How does a binder grip a patch of protein where exposed hydrophobic side chains lie right beside charged ones? It has to cover the greasy groups while leaving each charge either water or a suitable partner. That is the problem posed by the biotin carboxyl carrier protein of acetyl-CoA carboxylase from Actinomycetes, whose strands and loops present isoleucines, prolines and a methionine alongside glutamates and a lysine.

The target sequence is: MSDTHTLKTSIPGIFYRRPSPSEPVYVEVGQEVATGDIVGLVEIMKSFHSVPSDLAGTVVRFLVEDGAEVSPGQDIVELARS

The starting design, a helical minibinder of 88 residues, is: QSPEDRRRLVTLRLILKTVIEGGSEEELIEILENYGRNNIPDFEEIAEEYEEEYGYDSDEEMEEIIEEEESPEVALLILLGWIKKRMQ

Co-folded model of the target and the binder:
Amino acid sequence: MSDTHTLKTSIPGIFYRRPSPSEPVYVEVGQEVATGDIVGLVEIMKSFHSVPSDLAGTVVRFLVEDGAEVSPGQDIVELARS
Amino acid sequence: QSPEDRRRLVTLRLILKTVIEGGSEEELIEILENYGRNNIPDFEEIAEEYEEEYGYDSDEEMEEIIEEEESPEVALLILLGWIKKRMQ
């Protein structure tokens, strides 16, 4: 059975993979992350909220595109547990 | 309508869906009030007027009202008042 986990957003907004258009993405597919590492950003009414990983793992894929609308509880990033 | 206005309207529609499905109301009120205080002159007085006019609409009526609104500031005022009444 696959041992995968998804990260979710707690608030709605617009998802971004990078801190600003001129910066690199927070993480790439295949990159290892630790608990607390930031994988993306959600903007809501000019407020910006980081999306942290809640476990250690490897980024398998992004389930939403950069600039996509997201809702609370929506799966954003799939991780494979370390 | 500016690209920024469209983005804000999209976000307000997402907030409405979030409240209809339950959860995060208190945090969403704070976000909306902070935006209103910083961007809408006489926000407190105006917000009270909107709460009285729109506070009792059904979920379905609110979806229509917010979908048709072209002003992000007006949409915010309508939505904020409605959320606050639901929590009473």

Every structure and binding outcome described here is a computed prediction rather than a measurement. Each mutant is made from, and compared with, the best design so far, called the template.

Following S to M at position 24, the complex is predicted to be far more stable. The serine, in a binder loop, only grazes target S10, whereas methionine reaches target I11, P12 and P72. A long, flexible, nonpolar side chain plausibly covers a surface that serine leaves open. Binder N39 also gains a hydrogen bond to target K46, and this mutant becomes the template.

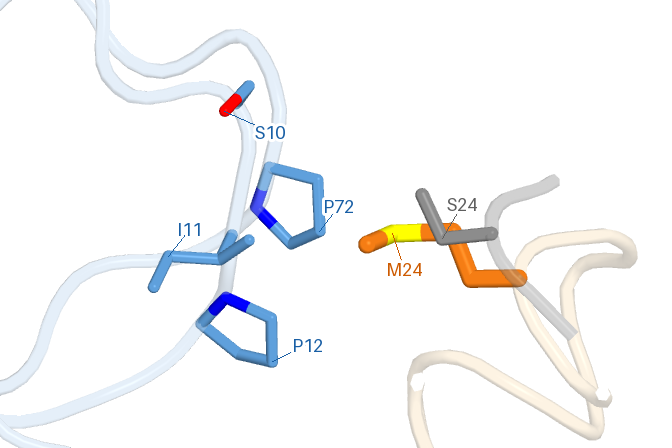
S to M at position 24, with the old side chain in gray, the new one in orange, and target S10, I11, P12 and P72 in blue. These views use one predicted model apiece and draw its polar contacts as dashes; the text follows the consensus of the predictions, so the two can differ.

The mutant with L to I at position 14 is a worse predicted binder than the template. Leucine, on helix 1, rests against target G13 and E69; isoleucine keeps E69 but trades G13 for P12. The two side chains are isomers, so shape is the likely issue.

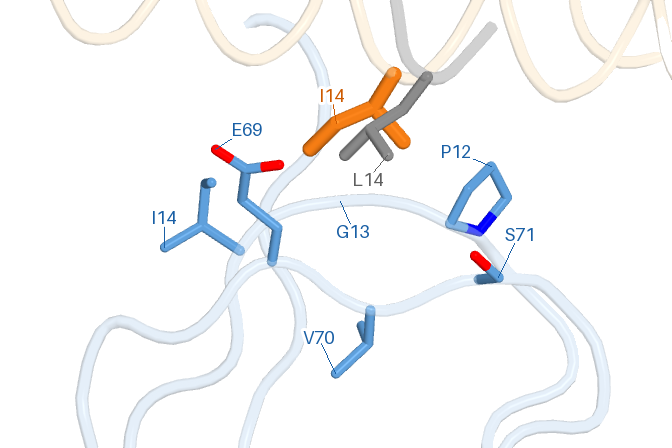
L to I at position 14, beside target P12, G13 and E69.

With L to V at position 14, the expected affinity sinks far below the template's. Valine makes the same exchange of target G13 for P12. Like isoleucine it branches next to the backbone, and being smaller it probably fills the space even less well.

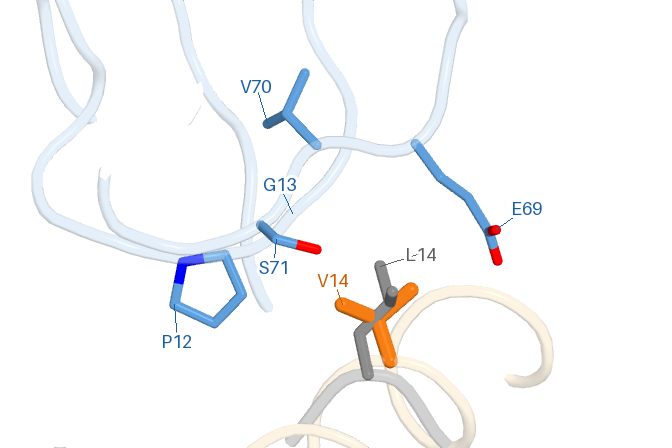
L to V at position 14, with target P12, G13 and E69.

With L to F at position 28, the binder loses a great deal of predicted affinity. Leucine, on helix 2, contacts target P12, and the ring adds target I44. However, binder L14 leaves target G13 and E69, and binder M24 leaves target P12, suggesting that the extra bulk unseats its neighbors.

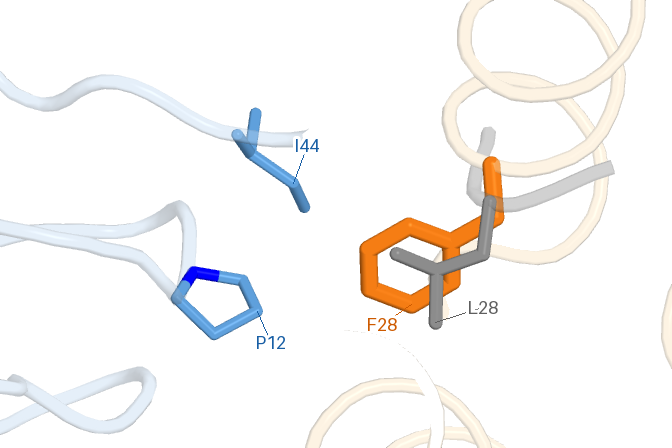
L to F at position 28, near target P12 and I44.

For L to F at position 12, the computed verdict is strongly unfavorable. Leucine, on helix 1, lies against target M45. The mutant cannot be placed reliably on the target, so although crowding is conceivable, there are no new contacts to explain the result.

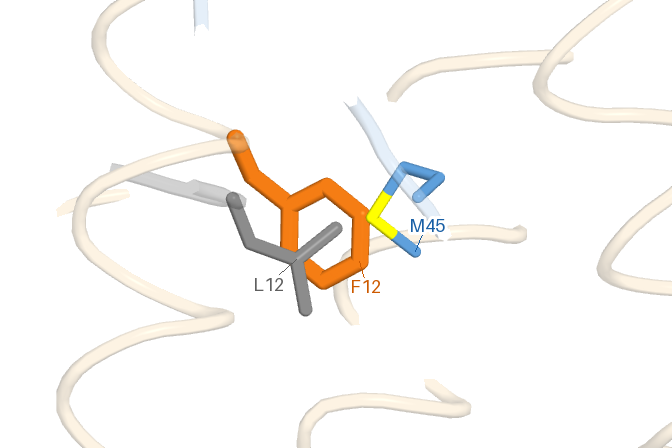
L to F at position 12, with target M45.

In the modelled complex, L to E at position 28 makes binding far less favorable. Glutamate touches target I11 instead of P12, while binder L14 again loses target G13 and E69, and binder M24 loses target I11. A carboxylate is costly to strip of water and probably suits this nonpolar patch poorly.

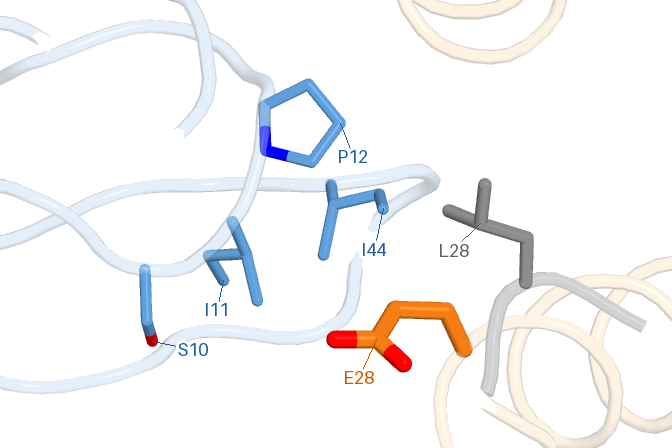
L to E at position 28, among target S10, I11, P12 and I44.

Following R to S at position 7, the predicted complex is less stable. Arginine, on helix 1, leans on target I14 and forms a salt bridge with target E43, whereas serine, apparently too short, makes no lasting contact. Binder E4 and N39 also lose their polar links to target K46.

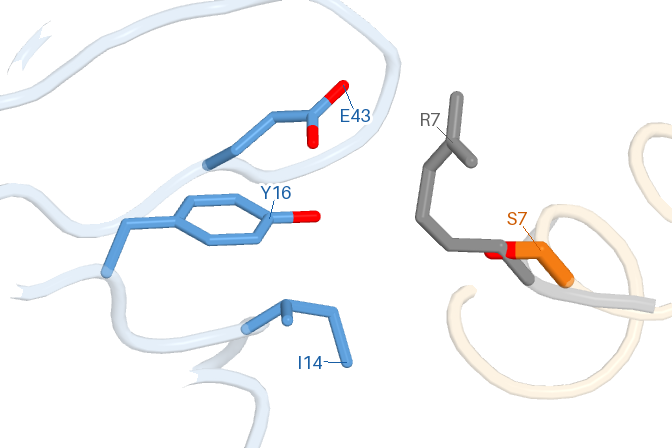
R to S at position 7, with target I14, Y16 and E43.

The mutant with Y to V at position 35 is predicted to be a far worse binder. Tyrosine, on helix 2, spans target M45 and K46, but valine reaches only M45. Binder I31 also slips off target M45, and binder N39 loses its hydrogen bond to target K46. The large ring may help seat this whole target loop.

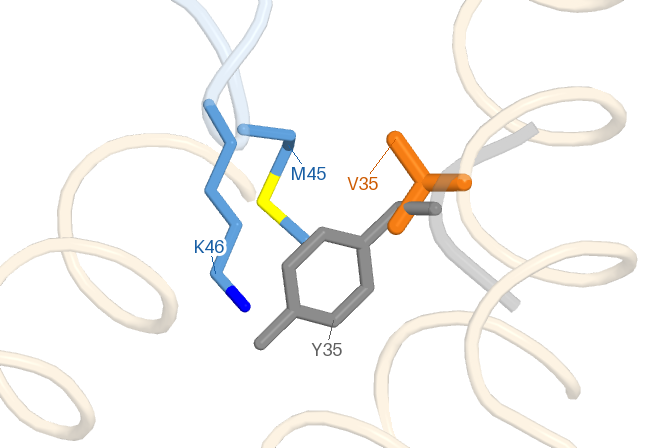
Y to V at position 35, beside target M45 and K46.

With R to A at position 8, the expected affinity rises above the template's. Arginine, on helix 1, touches target M45 and K46, bringing its positive charge close to the lysine's. Alanine keeps both contacts and presumably relieves the repulsion. Binder D5 replaces E4 as the salt-bridge partner of target K46, and binder V10 meets target I14, though binder T11 and I31 give up contact with target M45. The template now carries M24 and A8.

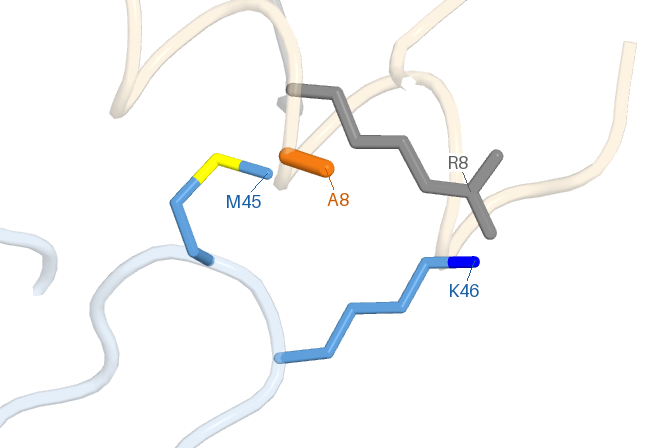
R to A at position 8, with target M45 and K46.

With G to N at position 22, the binder loses much of its predicted affinity. This loop glycine has no persistent target contact, and the mutant yields no trustworthy bound arrangement, so contacts do not explain the loss. Glycine may permit a backbone turn that the binder needs.

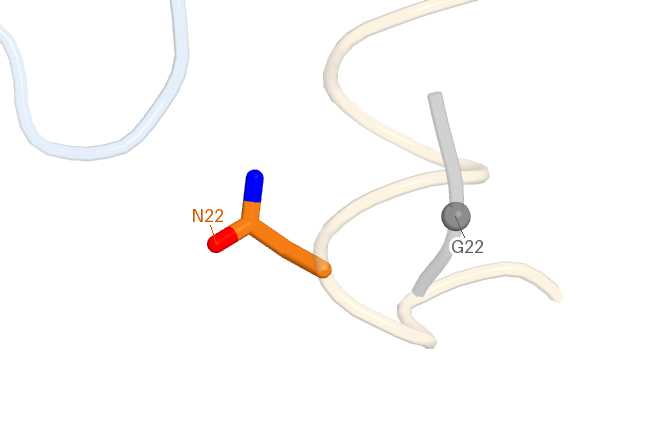
G to N at position 22, with the mutant laid onto the template's pose and no target residue close enough to draw.

For L to K at position 14, the predicted verdict is strongly unfavorable. Lysine forms a salt bridge with target E69 but gives up leucine's packing against target G13 and E69. The bridges from binder D5 to target K46 and from binder R7 to target E43 also disappear. One new charge pair seems unable to repay those losses.

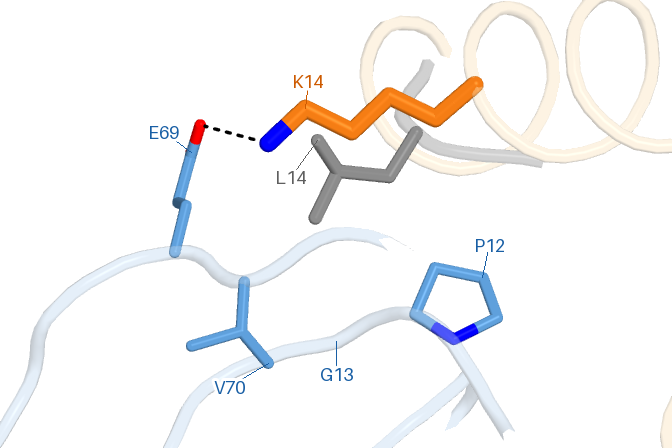
L to K at position 14, near target P12, G13, E69 and V70.

In the modelled complex, the mutant with R to N at position 7 binds about as favorably as the template. Asparagine still touches target I14 and E43, and replaces the salt bridge with hydrogen bonds to target Y16 and E43. Read alongside serine, this suggests that reaching polar partners matters more here than charge itself. The template keeps R7.

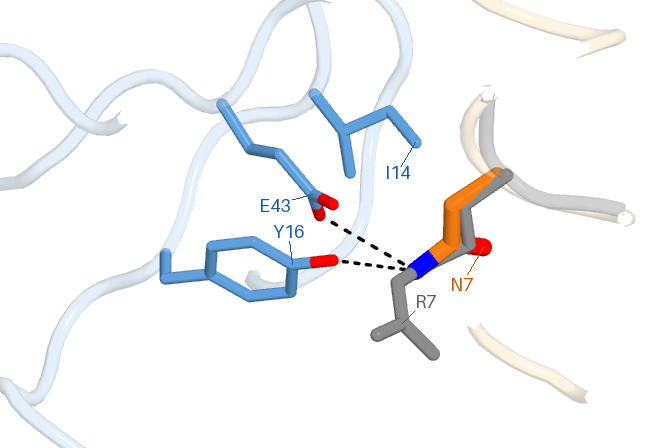
R to N at position 7, beside target I14, Y16 and E43.

Following L to A at position 76, the complex is predicted to be more stable. Leucine, on helix 5, presses on target M45, which alanine scarcely reaches. Yet binder I15, I31 and L32 all gain contact with that methionine, while binder A8 loses it. Trimming one side chain may let the methionine settle among the others. A76 joins M24 and A8 in the template.

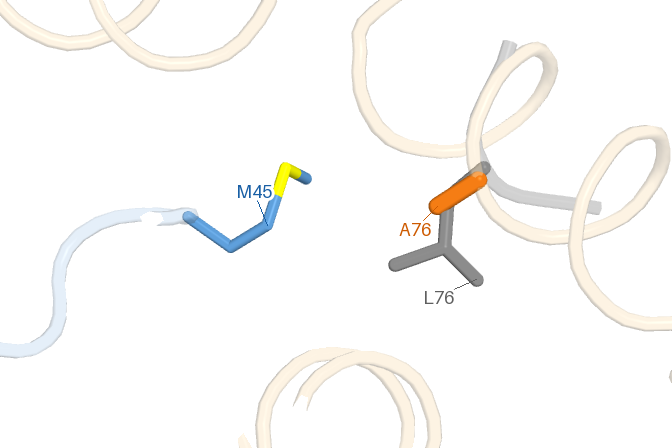
L to A at position 76, with target M45.

The mutant with E to D at position 27 is predicted to be about as good a binder as the template. Glutamate, on helix 2, merely brushes target I11, and aspartate keeps the charge without any sustained contact. There seems little to lose here, and E27 stays.

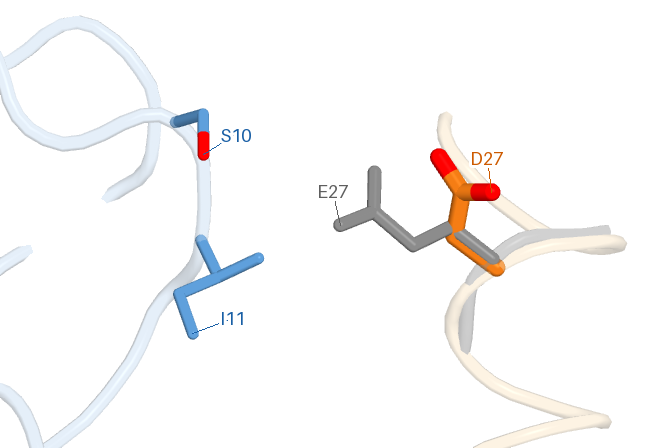
E to D at position 27, near target S10 and I11.

When Y to V at position 35 is made on the current template, the expected affinity falls. Valine again holds target M45 but misses K46, and binder I15, I31 and L32 all lose the methionine. New contacts, including one from the binder's own P72 to target M45, apparently do not compensate.

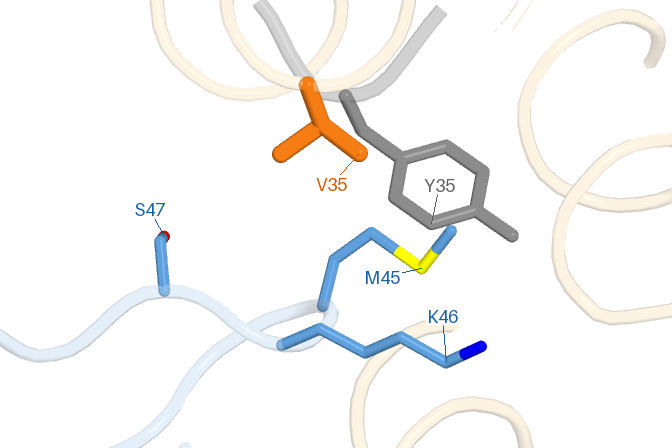
Y to V at position 35, with target M45, K46 and S47.

With L to F at position 14, the binder suffers a large loss of predicted affinity. The ring touches target P12 and E69 but not G13, while binder A8 loses target K46 and binder V10 loses target I14. Every replacement tried here forfeits G13, which suggests that leucine's shape fits especially well over that glycine.

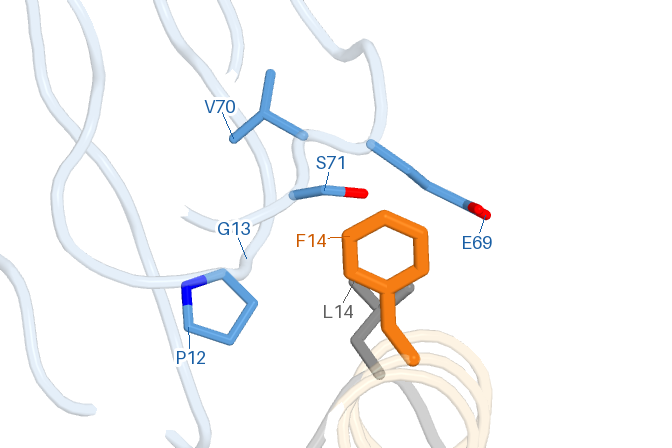
L to F at position 14, beside target P12, G13 and E69.

For A to L at position 8, the computed verdict is unfavorable. Leucine adds target M45 to alanine's contact with target K46, but binder D5 loses its salt bridge to that lysine and binder R7 no longer nestles against target E43. Since leucine is neutral, alanine's advantage probably involves small size as well as lack of charge.

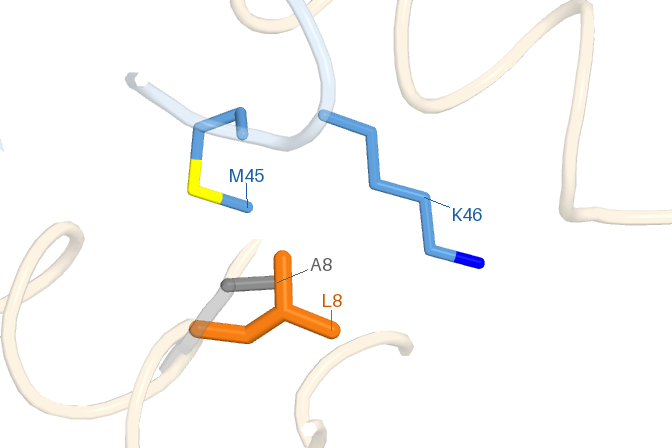
A to L at position 8, near target M45 and K46.

The best design overall combines S to M at position 24, R to A at position 8 and L to A at position 76. It is predicted to bind far better than the start, with a confidently modelled interface.

Its sequence is: QSPEDRRALVTLRLILKTVIEGGMEEELIEILENYGRNNIPDFEEIAEEYEEEYGYDSDEEMEEIIEEEESPEVAALILLGWIKKRMQ

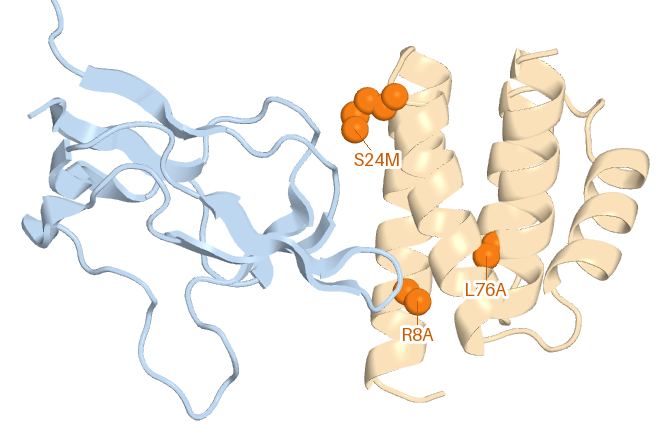
The whole final complex, with the target in pale blue, the binder in pale orange and the side chains that differ from the start as orange spheres.

The predictions favor a binder that covers two nonpolar regions with closely fitted side chains. Around target I11, P12, G13 and P72, they favor leucines at binder positions 14 and 28 and a long hydrophobic residue such as methionine at 24, with binder T18 alongside. Around target I44 and M45, they favor a cradle of binder L12, I15, I31 and L32, a large tyrosine at 35, and a small residue at 76. Binder T11 lies between these regions and hydrogen-bonds to the backbone of target M45.

At the polar edge, the favored arrangement has alanine at binder position 8, binder D5 paired with target K46, and a side chain at 7, such as arginine or asparagine, that can engage target E43. The predictions argue against phenylalanine in place of the leucines at 12, 14 and 28, branching next to the backbone or lysine at 14, glutamate at 28, bulk or positive charge at 8, serine at 7, valine at 35, and asparagine in place of the loop glycine at 22.